A nanobody against a bacterial outer membrane lipoprotein-sorting protein

An aspartate stands out in one loop of the target, a bacterial outer membrane lipoprotein-sorting protein, because it offers both its backbone and its charged side chain for hydrogen bonding. All structures and binding effects described here are computed estimates, and none has been tested by experiment.

Target sequence: MYPFKMKLNPLLLTVIATSMILFDWSPKTALALTGREIMDRVNERETGDRSTSEMEMILIDKKGRKRVRNIQSFGMEKGDDSLSLMFFLSPADVKNTGFLTFDYDASGKDDDQWLYLPALRKTKRIASGDKSGSFMGSDFNYSDMTSPDLDEYEYTLMKETEVRGKPVWQIKAVPKSKAEIEESGYTQSVLFVRQDNYVVVRGVRWVHKKKRLKYMDVKKLEQIEGVWVATEMQMTTKSGKKNPPPHGDPHEKYPIQPGFRE

Starting nanobody sequence: QLQLVESGGGLVQAGGSMRLSCAASGSIRGSIMGWHRQAPGKQRELVAAIVDSVAAYDDSVKGRFTISRDNTKNTVYLQMNSLKVEDTAVYYCARGNSGSLDDPDYWGQGTQVTVSS

The predicted pose of the binder on its target:
Amino acid sequence: MYPFKMKLNPLLLTVIATSMILFDWSPKTALALTGREIMDRVNERETGDRSTSEMEMILIDKKGRKRVRNIQSFGMEKGDDSLSLMFFLSPADVKNTGFLTFDYDASGKDDDQWLYLPALRKTKRIASGDKSGSFMGSDFNYSDMTSPDLDEYEYTLMKETEVRGKPVWQIKAVPKSKAEIEESGYTQSVLFVRQDNYVVVRGVRWVHKKKRLKYMDVKKLEQIEGVWVATEMQMTTKSGKKNPPPHGDPHEKYPIQPGFRE
Amino acid sequence: QLQLVESGGGLVQAGGSMRLSCAASGSIRGSIMGWHRQAPGKQRELVAAIVDSVAAYDDSVKGRFTISRDNTKNTVYLQMNSLKVEDTAVYYCARGNSGSLDDPDYWGQGTQVTVSS
């Protein structure tokens, strides 16, 4: 009965989460999981049937000046597929822009994304060649807003380490094809996956055709109605060809961007 | 304060082409940008809008005009092909101020485009 709710003040979390609580199935016999098997569990993680959230997207330039955007977001699971709708509420230069995502589970089926341009009341599909572009001027790409097709990547477990005192797997992800590199905008990634809940809490990405690295960091992670939700996330772009810092910590003040559902 | 300066207008024969440029004094990254035009004795109308790489057009110019942007140069372009006498107008670059270009918060001074038959 609730396809969507449009309320300004109360955040209505209509999450009928199946409580797919992450159980620690692992006995202390580590090393049974491959990088791909870990990523399968990341992809199968419960994220809730429906969500409504209010988000701030903060763009921070090299001089530390901030541009704040308020977003109303709606998420829905439909079978194995996910649907997401974002509306920019402010400021005026983006107000009423809409962003619709269909994140298909089927392997080999490209996700669909549309952008609504309010001035002309037109909706435009995002072509695959545009998905490596910046989303609304942020450090996130359009491709970052949907789940990757795991069959398009080689996943290698590199080692186990810690992020903020919690055990993680460090996994290298390498696209199998030039087409996937061009669509994602990345030539490789290193992901840091929490062992206790299969949440990707940090990532380092090598930007295609540019001397840049992107650092994704989940600053706050909360369990809401049995579902683990990143409630603060940061993407940081740094110039350079150097190896990333140990543990993937960017040490920088960079934009916080929504890329999850509640 | 953002300033927008249009250039590239002038006289062109019907069927011809022309490219307009709009140089911004600051970053336009992530903003909706647009081109409006005002013909003599007519109201100003939006003809094209762009956000990121996604563009939309008024039906009267669809297929003939192309809006584009270069964020590294803080510049927006309007490529106008197959020009008609009816395209004669002052063309204004604008940035939206309420999530749309109906009430932009920054305007350029305009550049005259005249299409002769």

Numbering runs sequentially along each chain and follows no antibody scheme. The aspartate is target Asp93, which initially meets Ser31 and Ile32 in CDR1, the first of the binder's three recognition loops. Each variant is built on and compared with the template, the best design up to that point.

1. Mutating binder Ser98 to Gly in CDR3 is predicted to weaken binding. The serine makes a backbone hydrogen bond to the backbone of target Ala92, whereas the variant cannot be placed reliably on the target. Glycine can form the same bond in principle, so added loop flexibility may be the cost in this template.

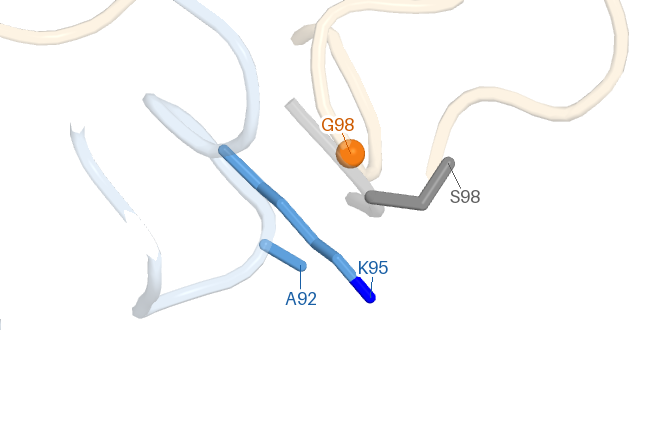
Ser98 to Gly beside target Ala92 and Lys95, with the old side chain in gray, the new one in orange and target residues in blue. Dashes in these pictures mark polar contacts in a single prediction; the text goes by what most predictions agree on, which may be fewer bonds.

2. With binder Asp52 changed to Arg in CDR2, predicted binding is weaker. The aspartate hydrogen-bonds to the backbone of target Met136 and to Tyr142, against which it also rests. The variant has no dependable modeled position, but a long, positive side chain is plausibly a poor substitute for a short hydrogen-bond acceptor.

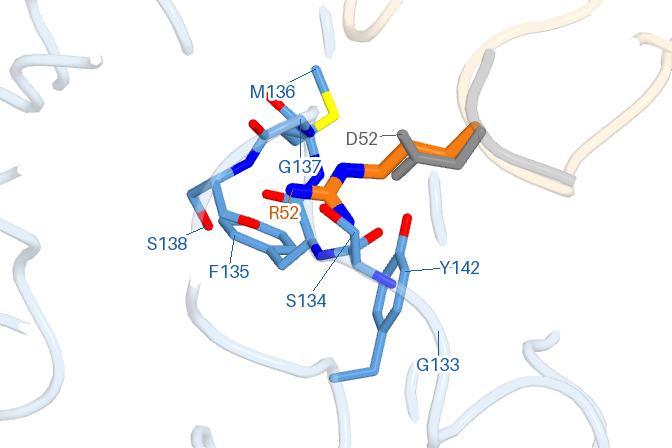
Asp52 to Arg, overlaid on the template's pose, near target Met136, Gly137 and Tyr142.

3. Two binder mutations, Ala56 to Met in CDR2 and Ser98 to Gly in CDR3, are together predicted to stabilize the complex, and both enter the template. Methionine keeps alanine's contacts with target Lys122 and Lys124 and exchanges Leu120 for the strand residues Leu115 and Leu117. The backbone of binder Ala55 gains a hydrogen bond to target Lys124, while position 98 loses its bond to target Ala92. Since Gly98 alone is unfavorable, the gain probably comes from methionine reaching the nonpolar strand surface.

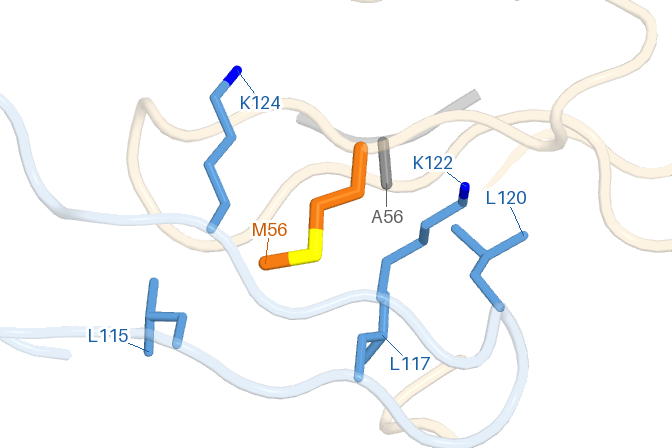
Ala56 to Met among target Leu115, Leu117, Leu120, Lys122 and Lys124.

4. The variant with binder Asp105 changed to Tyr in CDR3 is predicted to bind more tightly and becomes the template. The aspartate touches target Ala92, but the tyrosine has no lasting contact. Instead, binder Tyr106 now meets Ala92, and framework Leu46 of the binder meets target Ala119. The benefit may therefore be indirect, through the way CDR3 sits.

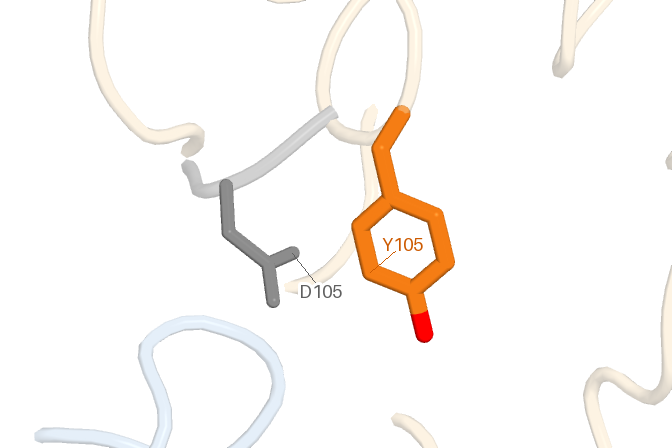
Asp105 to Tyr, with the earlier binder overlaid on the new pose and no target residue near enough to draw.

5. Changing binder Met56 to Phe makes predicted binding stronger, and the template takes up this mutation. The ring retains contacts with target Leu115, Leu117, Lys122 and Lys124 and adds Thr123, although binder Leu46 loses target Ala119. A broad, rigid ring probably suits this surface of leucines and lysine hydrocarbon stems better than a flexible chain does.

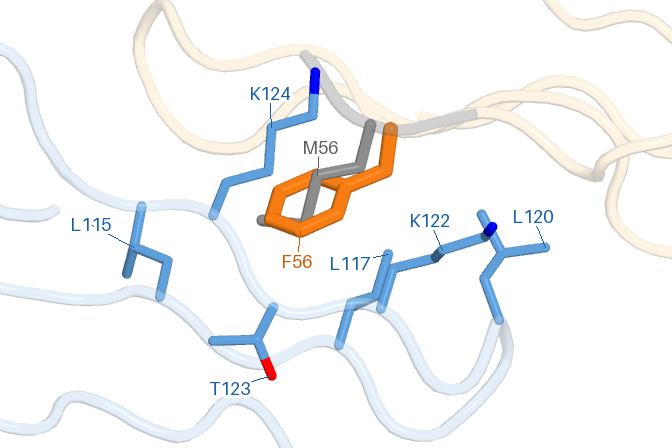
Met56 to Phe beside target Leu115, Leu117, Lys122, Thr123 and Lys124.

6. The mutation of binder Tyr106 to Gly in CDR3 is predicted to be harmful. In the template the tyrosine lies against target Ala92 and Asp93, while glycine makes no persistent contact. Losing this cover over the target loop is the likely cost.

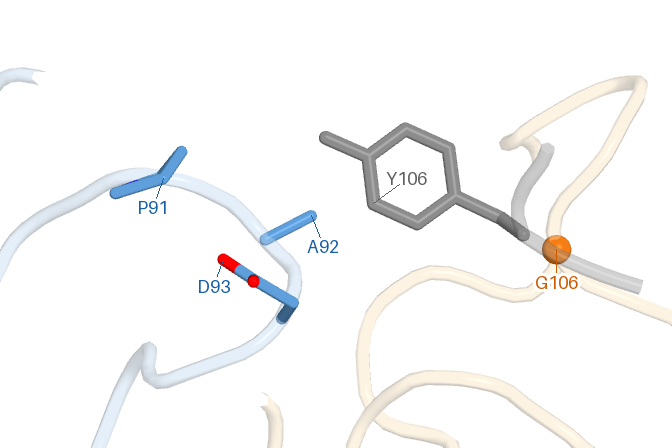
Tyr106 to Gly near target Pro91, Ala92 and Asp93.

7. Mutating binder Phe56 to His and Tyr57 to His in CDR2 is predicted to destabilize the complex greatly. Phe56 covers the target's strand surface, whereas Tyr57 only grazes target Leu120 and Lys122. The variant yields no trustworthy bound arrangement. A polar imidazole may match the leucines poorly, but the two mutations' effects cannot be separated.

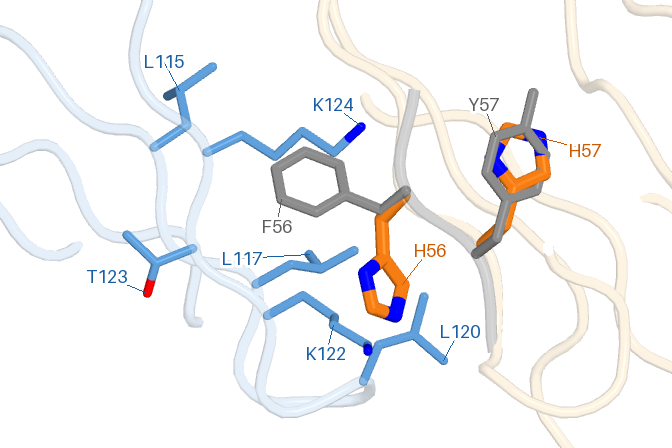
Phe56 to His and Tyr57 to His, overlaid on the template's pose, near target Leu115, Leu117, Leu120 and Lys122.

8. When binder Tyr106 is changed to Val, the nanobody is predicted to bind more weakly. Valine does not sustain the contacts with target Ala92 and Asp93. New hydrogen bonds from binder Arg29 and Asn97 to the target backbone, at Gly137 and Lys95 respectively, appear not to compensate. Together with the glycine variant, this suggests that position 106 needs the reach or flat face of a ring.

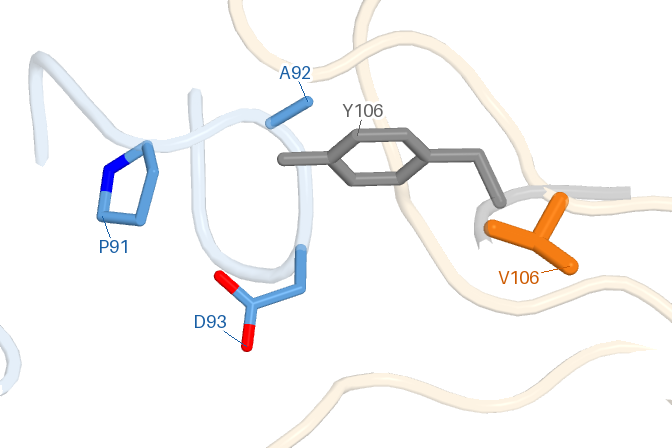
Tyr106 to Val near target Pro91, Ala92 and Asp93.

9. Changing binder Arg29 to Glu in CDR1 is predicted to be harmless but brings no clear gain, so the template keeps arginine. Both residues hydrogen-bond to target Arg67 through their backbone, which may explain why reversing the charge matters little. The bond from binder Ala55 to target Lys124 is lost without evident penalty.

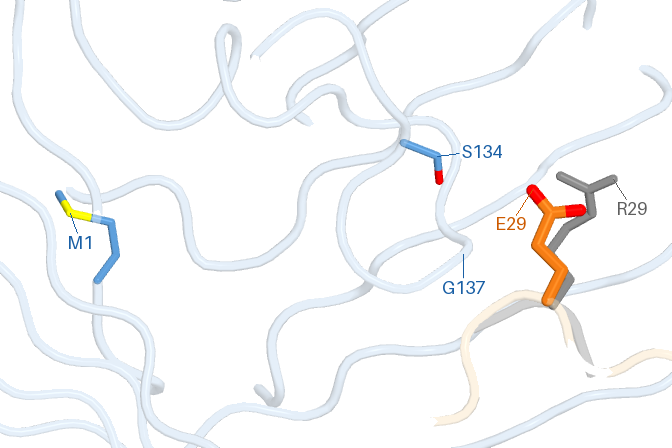
Arg29 to Glu with target Met1, Ser134 and Gly137.

10. With binder Phe56 mutated to Leu, predicted binding is much weaker. Leucine still touches target Lys122 and Lys124 but gives up Leu115, Leu117 and Thr123. Hydrophobicity alone thus seems insufficient: methionine and phenylalanine both reach the two strand leucines, while alanine and the branched leucine do not.

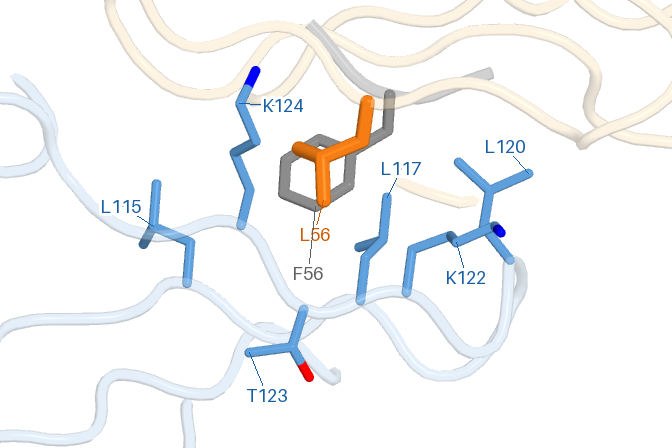
Phe56 to Leu beside target Leu115, Leu117, Lys122, Thr123 and Lys124.

11. Combining binder Gly30 to Trp in CDR1 with Ser53 to Asn in CDR2 is predicted to destabilize the complex. Tryptophan keeps the backbone bond to target Arg69 and adds contacts with Leu59, Ile60, Asp61, Arg67 and Gly137, but binder Arg29 loses its bond to Arg67. Ser53 brushes target Asp130, while Asn53 has no stable partner. The contacts do not readily explain the result, and neither mutation can be singled out.

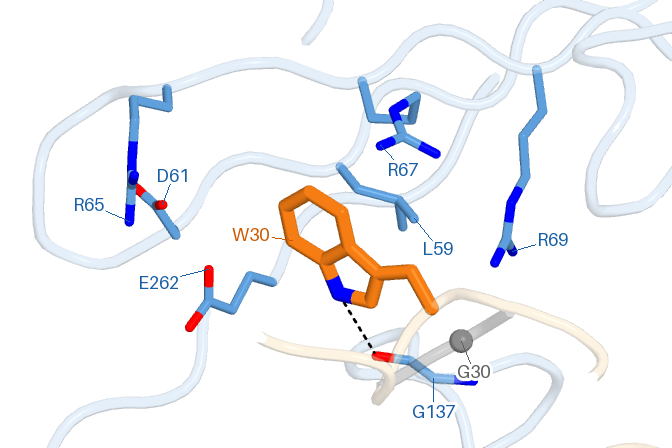
Gly30 to Trp among target Leu59, Asp61, Arg67, Arg69 and Gly137.

12. The mutation of binder Gly96 to Tyr in CDR3 is predicted to be very harmful. Glycine lies at the edge of contact with target Ala92 and Asp93. Tyrosine reaches target Ala119, but the nanobody shifts, and its Ser31 and Ile32 lose their hydrogen bonds to Asp93. There is probably too little room for a ring in the original arrangement.

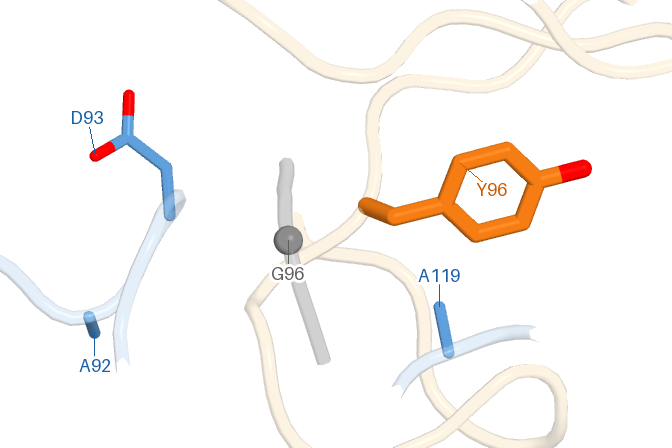
Gly96 to Tyr with target Ala92, Asp93 and Ala119.

13. A variant carrying binder Ala55 to Tyr in CDR2 and Asn97 to Trp in CDR3 is predicted to bind far more weakly. In the template, the Ala55 backbone bonds to target Lys124, and Asn97 only skims target Ala92 and Ala119. Either bulky replacement might crowd the interface, but the variant's placement is too uncertain to tell.

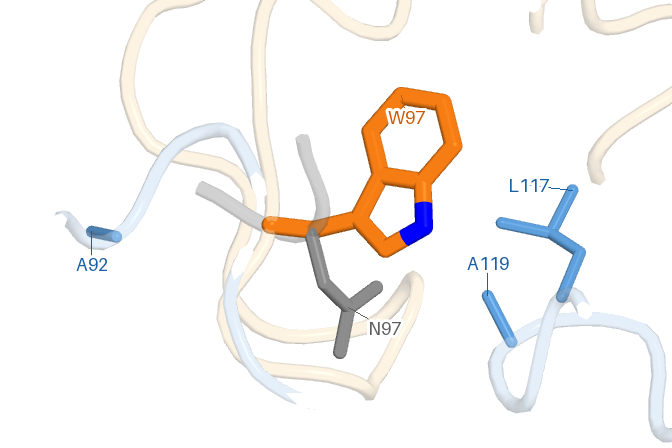
Asn97 to Trp near target Ala92, Leu117 and Ala119.

14. Changing binder Asp52 to Asn in CDR2 and Gly99 to Arg in CDR3 leaves predicted binding much weaker. Asparagine still touches target Met136, but trades the hydrogen bonds to Met136 and Tyr142 for one to the Ser134 backbone. Arginine rests on target Ala92, which glycine scarcely reaches, and binder Tyr106 loses contact with target Asp93. Either mutation, or both, could be responsible.

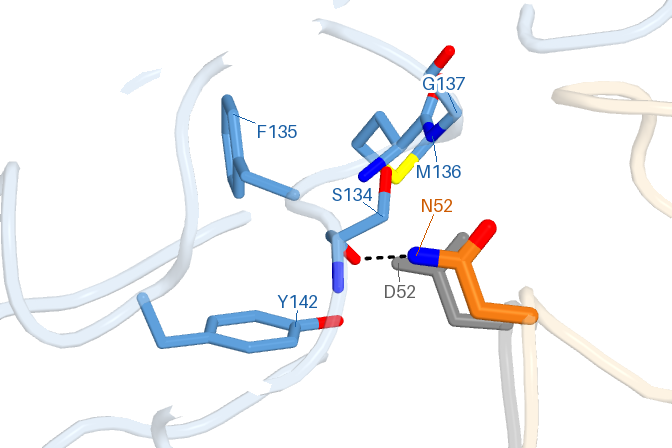
Asp52 to Asn beside target Ser134, Met136 and Tyr142.

The best design overall is variant 5, which carries Phe56, Gly98 and Tyr105. Its interface is modeled with confidence, and it is predicted to bind far more tightly than the starting nanobody.

Final nanobody sequence: QLQLVESGGGLVQAGGSMRLSCAASGSIRGSIMGWHRQAPGKQRELVAAIVDSVAFYDDSVKGRFTISRDNTKNTVYLQMNSLKVEDTAVYYCARGNGGSLDDPYYWGQGTQVTVSS

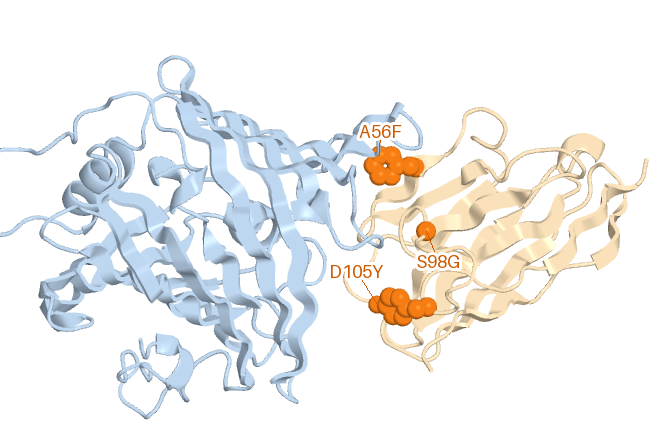
The whole final complex, with the target in pale blue, the binder in pale orange and side chains that differ from the start as orange spheres.

The predictions favor a binder that covers the target's strand surface at Leu115, Leu117 and Lys122 through Lys124 with a large nonpolar side chain at position 56, phenylalanine being the best tried. Binder Val51 and Val54 extend this packing, and binder Asp59 forms a salt bridge with target Lys122. Toward target Met136 and Tyr142, the models prefer a short hydrogen-bond acceptor, aspartate, at binder position 52.

Around target Ala92 and Asp93, the favored arrangement keeps the hydrogen bonds from binder Ser31 and Ile32, a tyrosine ring at position 106 and a space-saving glycine at 96. Tyrosine at 105 is predicted to help, apparently indirectly, and position 29 tolerates either charge. The predictions argue against leucine at 56, arginine at 52, small residues at 106 and bulk at 96 that pulls CDR1 off the target's aspartate.